Antibody Fv variants against sulfurtransferase complex subunit TusC

Target, TusC from Pseudoalteromonas: MSENILVINHTAPFDGANIREGLDMALIFAALDQNVSWLFKGPAVLALKAGNNASHLGMKNYFKQLKTLEIYDVEQIYVCAEAMSQFDLTTDDLNIDAQLLTLDAQQALLQQQDKVVSL

Starting Fv, with VH and VL each numbered sequentially: VH: QVQLQESGPGLVKPSETLSLTCTVSGFSVTNRYVHWVRQAPGKGLEWLGVIAGSGFSQYNTPFTSRLTISVDTSKNQFSLKLSSVTAADTAVYYCARRSTLALDHWGQGTLVTVSS VL: EIVLTQSPDFQSVTPKEKVTITCRASQSVGRWLHWYQQKPDQSPKLLIKHASELQSGIPSRFSGSGSGTDFTLTINSLEAEDAATYYCQQSYAVQSTFGQGTKLEIK

In silico complex, binder last:
Amino acid sequence: MSENILVINHTAPFDGANIREGLDMALIFAALDQNVSWLFKGPAVLALKAGNNASHLGMKNYFKQLKTLEIYDVEQIYVCAEAMSQFDLTTDDLNIDAQLLTLDAQQALLQQQDKVVSL
Amino acid sequence: QVQLQESGPGLVKPSETLSLTCTVSGFSVTNRYVHWVRQAPGKGLEWLGVIAGSGFSQYNTPFTSRLTISVDTSKNQFSLKLSSVTAADTAVYYCARRSTLALDHWGQGTLVTVSS
Amino acid sequence: EIVLTQSPDFQSVTPKEKVTITCRASQSVGRWLHWYQQKPDQSPKLLIKHASELQSGIPSRFSGSGSGTDFTLTINSLEAEDAATYYCQQSYAVQSTFGQGTKLEIK
Repeated sequence: MSENILVINHTAPFDGANIREGLDMALIFAALDQNVSWLFKGPAVLALKAGNNASHLGMKNYFKQLKTLEIYDVEQIYVCAEAMSQFDLTTDDLNIDAQLLTLDAQQALLQQQDKVVSL
Repeated sequence: QVQLQESGPGLVKPSETLSLTCTVSGFSVTNRYVHWVRQAPGKGLEWLGVIAGSGFSQYNTPFTSRLTISVDTSKNQFSLKLSSVTAADTAVYYCARRSTLALDHWGQGTLVTVSS
Repeated sequence: EIVLTQSPDFQSVTPKEKVTITCRASQSVGRWLHWYQQKPDQSPKLLIKHASELQSGIPSRFSGSGSGTDFTLTINSLEAEDAATYYCQQSYAVQSTFGQGTKLEIK
């Protein structure tokens, strides 16, 4: 039976390793037919910024791999509205198709999950 | 072939609960959203809420106290319940699938009339 | 809440003319703005997604443009079958909204 799994990235993206690990987890769970949601909170939203410098080649390859999400039908991708406001970003500034969630909506999301993986 | 079909009673008495089912086929409910939208006679589209296959749901703010949207993944069914209905809730009710953030497939709609 | 305001509410148009419908958002929605066509007694049908991307199976006379707060749906050479009501919708927030609609009638 499918489980509801939430992957959360919430730490600053100093070298991109956490964001890459989040993507790998989301794709692995999706390939196993789990109900996968992926949420970016706090400074993790900065790792998604288009044209960003993360300044490492691994980060650029990671952004190209984001298109793989569409192939696996991973469409439950969210960013914290408060973090986006704090860093003056809109979802159009991002390399990924994600929707805003308020803190209340994030609480509702969490209540539906069988597993939560924080990075 | 993606299909969505709304069903439920066409007539509901005031103060009672409107209850609808959306049966889907041609796609996996895993990692997908279904939206509920209604349209009062002669009026525009009104977004009611959304639910994911996980059960995660969000509602249009005026409806949060009266509206419940749910999913039964084993039956490929989504349900809508709207309590304490009045004549203002008379509308055609649609379910629609989200893909790439847009509503790419819609059901035929079902008219619900709230009348004594 | 993100309010979408369409203009005009109603337009009577002649076949083969160019028709322009606008949608203005109360705050930026980036490119997450979609257009739907609804003919009388039918369900809405997706025309344009992501502001400007034509949905598969939709005639090329339809096009969309804009980003942020101001969006336009254009029908370059109107056909009689295009008489319908047109709605914009934002999916920037999970709590989505529709514009009030624009009704096109054939003159």

All structures and binding outcomes here come from prediction, not measurement.

Variant 1. The predicted outcome of T to R at position 100 of VH is an improvement in binding. The starting design has no reliable pose, whereas the new CDR-H3 arginine lies against target E70, forms a salt bridge with it, and hydrogen-bonds through its backbone to target E75. A long, positive side chain plausibly suits this acidic patch. This variant becomes the running best.

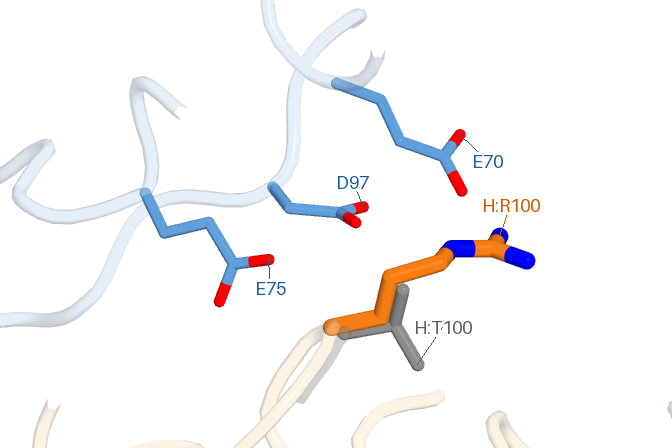
T to R at VH position 100, with the old side chain in gray, the new one in orange, and target E70, E75 and D97 in blue. Only one of the repeated predictions is pictured each time, with dashes for its possible hydrogen bonds; the text counts only contacts that most of the models share.

Variant 2. Computationally, the binder carrying R to N at position 100 of VH and R to N at position 31 of VL binds far less well than the running best. VH R100 had paired with target E70, and VL R31 with target D97. Neutral asparagines cannot form those salt bridges, and the Fv can no longer be placed with confidence. The two effects cannot be separated, and both arginines stay.

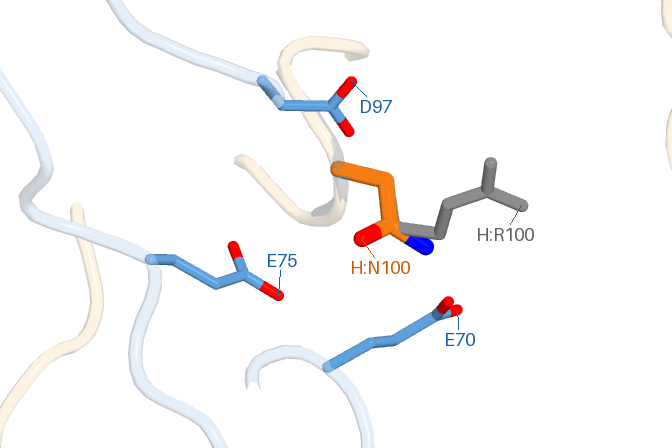
R to N at VH position 100, overlaid on the earlier pose, with target E70, E75 and D97.

Variant 3. With Y to E at position 33 of VH, predicted binding weakens. The CDR-H1 tyrosine rests on target Q76 and hydrogen-bonds to target Y78. Losing those contacts may matter in this particular background, but the variant gives no dependable pose to check. The running best is unchanged.

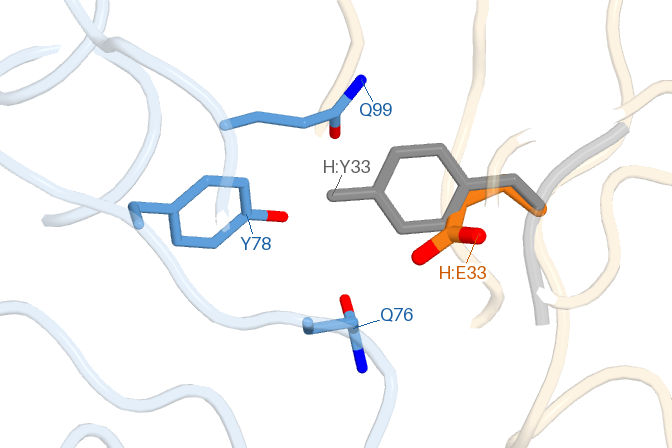
Y to E at VH position 33, overlaid on the earlier pose, with target Q76, Y78 and Q99.

Variant 4. In the predictions, R to H at position 98 of VH appears to compromise binding severely. This CDR-H3 arginine hydrogen-bonds to target Q99 and the backbone of target E75. Histidine, shorter and mostly uncharged, probably cannot reach the same partners, and no clear pose emerges. VH R98 stays.

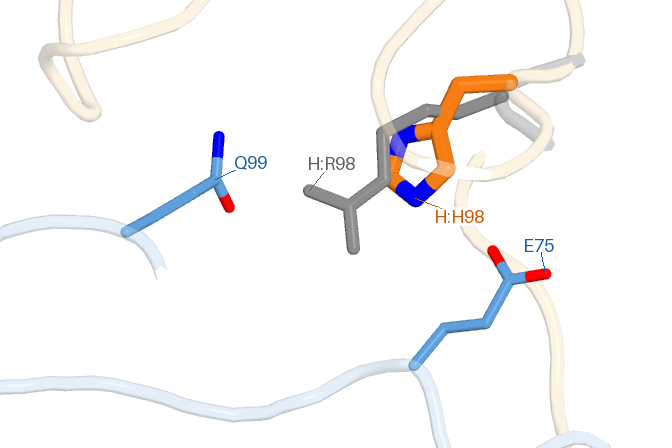
R to H at VH position 98, overlaid on the earlier pose, with target E75 and Q99.

Variant 5. Here S to I at position 91 of VL keeps modelled binding about steady. Both residues hydrogen-bond to target Q99 through the CDR-L3 backbone, which may explain why the side chain matters little. The substitution is not carried forward.

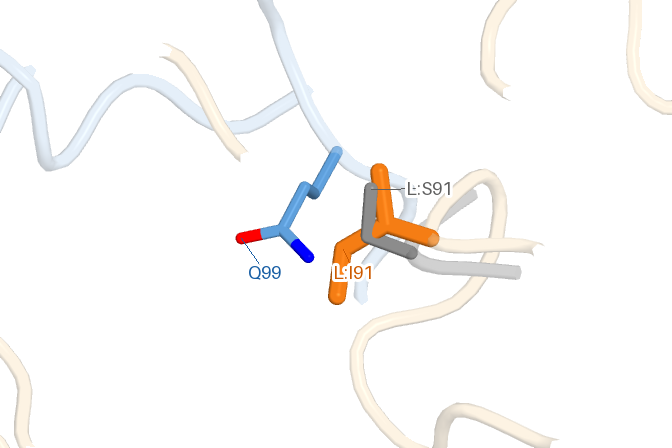
S to I at VL position 91, with target Q99.

Variant 6. R to Y at position 100 of VH is predicted to be strongly unfavorable. The arginine's contacts with target E70 and E75 give way to an uncertain pose. Tyrosine is large but neutral, which suggests that bulk cannot replace a flexible, positive side chain near these acids. VH R100 stays.

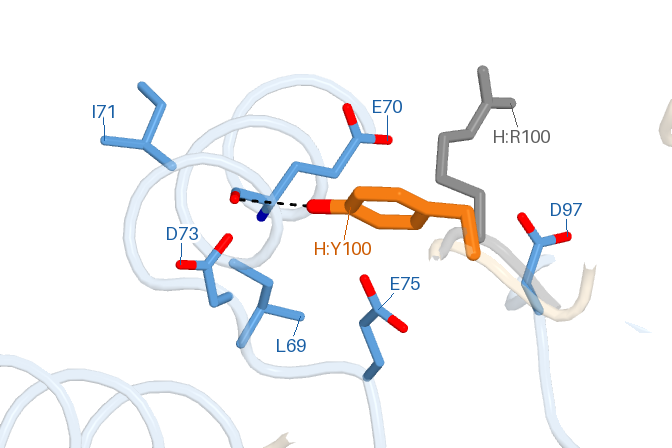
R to Y at VH position 100, with target residues including E70, D73, E75 and D97.

Variant 7. The computed outcome of G to P at position 55 of VH is a large loss. The CDR-H2 glycine only grazes target Q112, so its contacts do not explain why the proline variant lacks a reliable pose. The loop may need a backbone shape that proline's ring forbids. The glycine is retained.

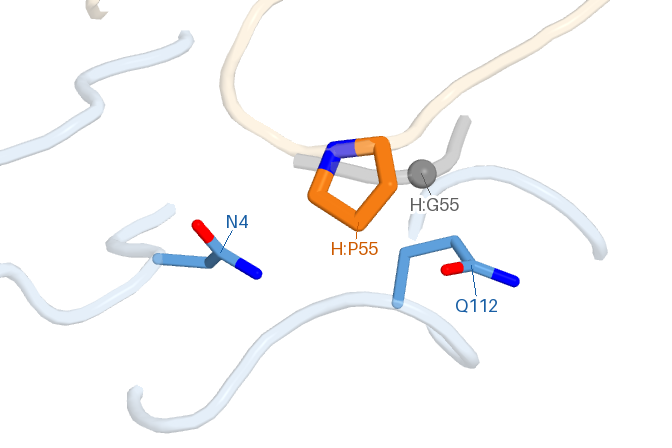
G to P at VH position 55, with target N4 and Q112.

Variant 8. Computationally, the binder carrying A to Y at position 93 of VL binds far more favorably than the running best. Alanine makes only glancing contact with target Q99 and L100, while tyrosine lies against L100 and T102 and makes a backbone hydrogen bond to Q99. Elsewhere, VH F56 meets target L101, VL Y92 meets target T90, and VL W32 trades a hydrogen bond to target T91 for one to the backbone of target A98. The ring probably covers surface that alanine leaves open, helping to seat CDR-L3. This variant becomes the running best.

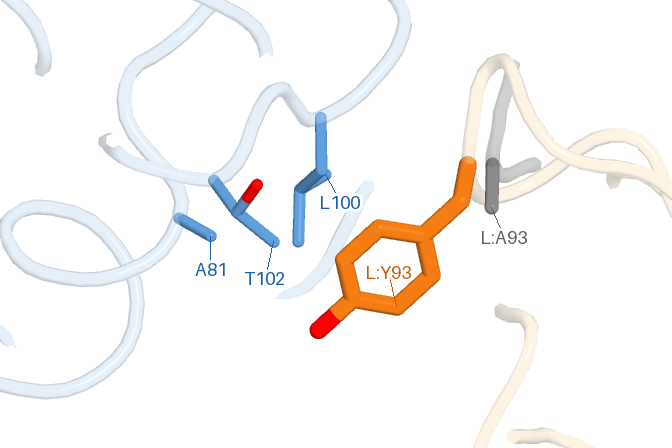
A to Y at VL position 93, with target A81, L100 and T102.

Variant 9. With G to H at position 53 and S to Y at position 54, both in VH, predicted binding weakens sharply. The small CDR-H2 residues sit by target N4 and N35. Their replacements add hydrogen bonds, VH H53 to target N35 and VH Y54 to target S37 and Q76. However, VH T30 loses its contact with target N35, and VH N31 its bonds to target Q34 and N35. The added bulk may displace neighboring CDR-H1, costing more than it gains. Neither substitution is kept.

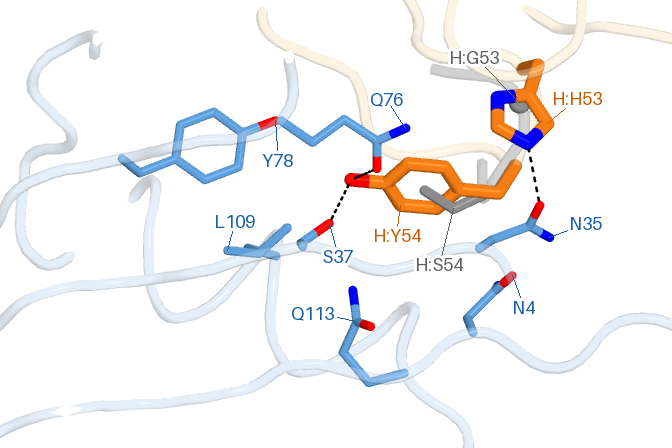
G to H at VH position 53 and S to Y at VH position 54, with target residues including N4, N35, S37 and Q76.

Variant 10. In the model, N to S at position 31 with S to A at position 54, both in VH, appears to compromise binding heavily. VH N31 hydrogen-bonds to target Q34, N35, V36 and Q76, whereas serine there only rests against target D73. VH A54 keeps the backbone bond to target N4 but loses the packing against N4 and N35. New contacts from VH T30 and R32 apparently cannot offset the thinner polar network, though neither substitution is tested alone. Both are dropped.

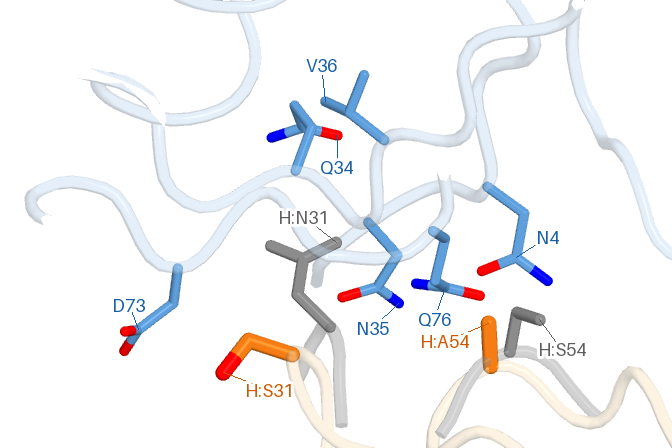
N to S at VH position 31 and S to A at VH position 54, with target N4, Q34, N35, V36, D73 and Q76.

Variant 11. Here W to Y at position 32 of VL keeps predicted binding roughly level. Either CDR-L1 ring lies against target T91 and hydrogen-bonds to the backbone of target A98, so tyrosine seems an adequate stand-in. A salt bridge between VH R100 and target D97 disappears at no evident cost. The running best keeps its tryptophan.

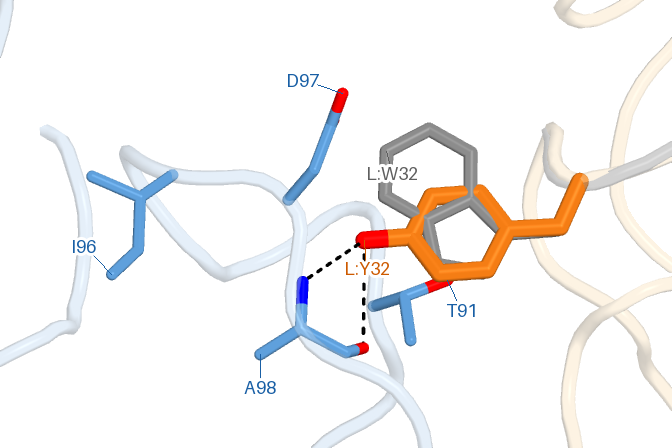
W to Y at VL position 32, with target T91, I96, D97 and A98.

Variant 12. Y to E at position 33 of VH together with W to Y at position 32 of VL is predicted to be favorable. VH E33 only brushes target Q76 and Y78, giving up the tyrosine's packing and hydrogen bond, while VL Y32 preserves the bond to target A98. VL H50 gains a hydrogen bond to target D97 and VL Y93 reaches target A81, but other contacts lapse, including that of VH N31 with target Q76. Alone, the VL substitution was neutral and the VH one was harmful before VL Y93 arrived, so the benefit seems to depend on context. The contacts do not clearly explain it. Both substitutions enter the running best.

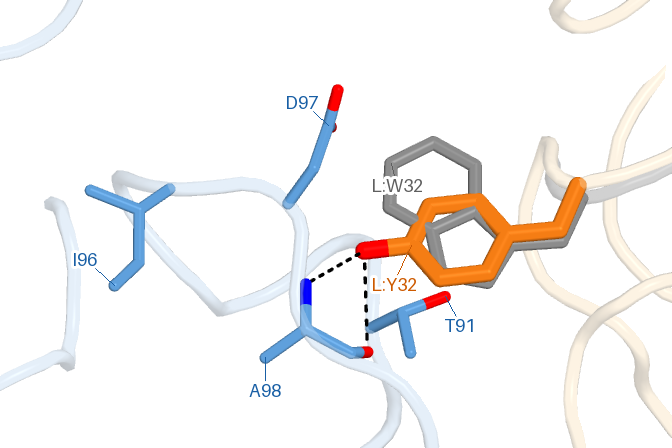
W to Y at VL position 32 in variant 12, with target T91, I96, D97 and A98.

Variant 13. The predicted outcome of R to K at position 31 and Y to F at position 32, both in VL, is a loss. Lysine keeps the backbone bond to target D92 but not the arginine's salt bridge or packing there. Phenylalanine still lies against target T91 but, lacking a hydroxyl, makes no bond to target A98. Either loss could be responsible, and a new bond from VL S67 to target D92 does not appear to compensate. The running best stands.

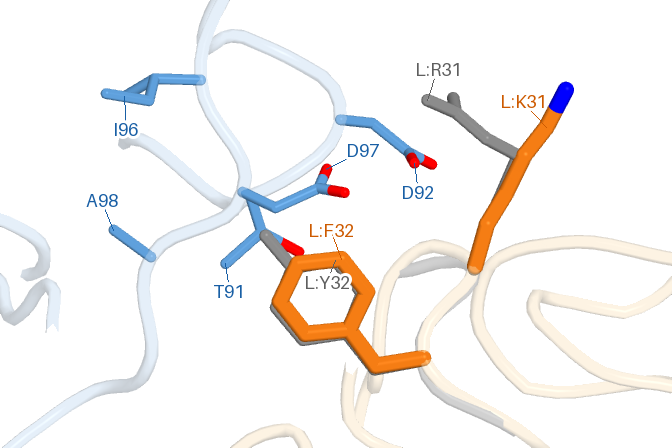
R to K at VL position 31 and Y to F at VL position 32, with target T91, D92, I96, D97 and A98.

Variant 14. Computationally, the binder carrying R to F at position 98 of VH and V to A at position 29 of VL binds much less well than the running best. VH F98 loses the bond to target E75 and merely skims target Q99, while VL A29 gives up a faint contact with target T91. The pose shifts, and VH N31, VH Q58 and VL Y32 lose contacts. Variant 4 makes the missing arginine the likelier cause, though the VL change may contribute. Neither is kept.

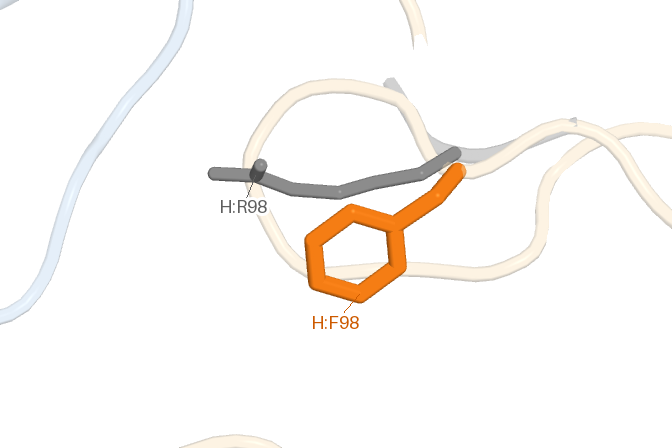
R to F at VH position 98, with the old binder overlaid on the new pose.

Variant 15. With S to N at position 91 of VL, predicted binding holds about steady. The backbone bond to target Q99 again survives a change of side chain, although VL H50 loses its bond to target D97. The serine stays.

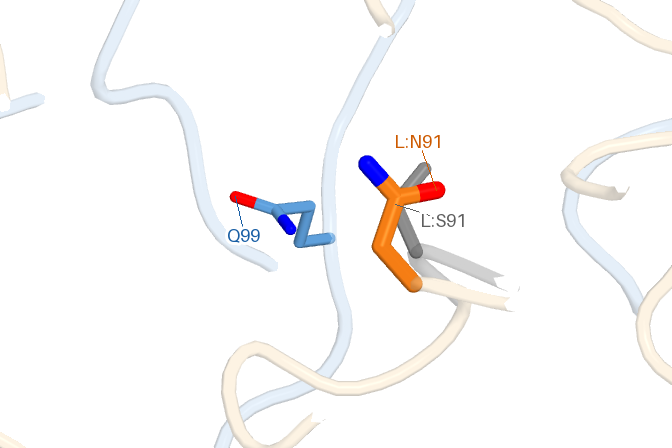
S to N at VL position 91, with target Q99.

The best design overall is variant 12, carrying VH E33 and R100 and VL Y32 and Y93. It has a confidently modelled interface and is predicted to bind far better than the start.

Final Fv: VH: QVQLQESGPGLVKPSETLSLTCTVSGFSVTNREVHWVRQAPGKGLEWLGVIAGSGFSQYNTPFTSRLTISVDTSKNQFSLKLSSVTAADTAVYYCARRSRLALDHWGQGTLVTVSS VL: EIVLTQSPDFQSVTPKEKVTITCRASQSVGRYLHWYQQKPDQSPKLLIKHASELQSGIPSRFSGSGSGTDFTLTINSLEAEDAATYYCQQSYYVQSTFGQGTKLEIK

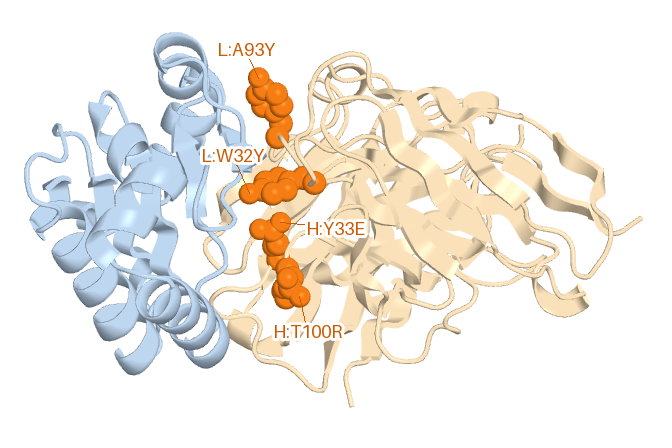
The final complex, with the target in pale blue, the binder in pale orange, and side chains that differ from the start as orange spheres.

Against TusC, the predictions favor arginines facing acidic surface: VH R32, R98 and R100 around target D73 and E75, and VL R31 at target D92. They favor aromatic and hydrophobic side chains along target Q99 to T102, especially VL Y93, flanked by VL Y92 and V94, whose backbones pair with target L100. VH F56 adds packing against target Y78, A108 and L109. VL position 32 suits a ring that can donate a hydrogen bond, and VH N31 and S54 supply compact polar contacts around target N35. VL position 91 tolerates both replacements tried, while the preference at VH position 33 depends on the background. The predictions disfavor replacing VH R98 or R100, placing proline at VH position 55, enlarging VH positions 53 and 54 together, and trimming the polar groups of the VH 31 and 54 pair or the VL 31 and 32 pair.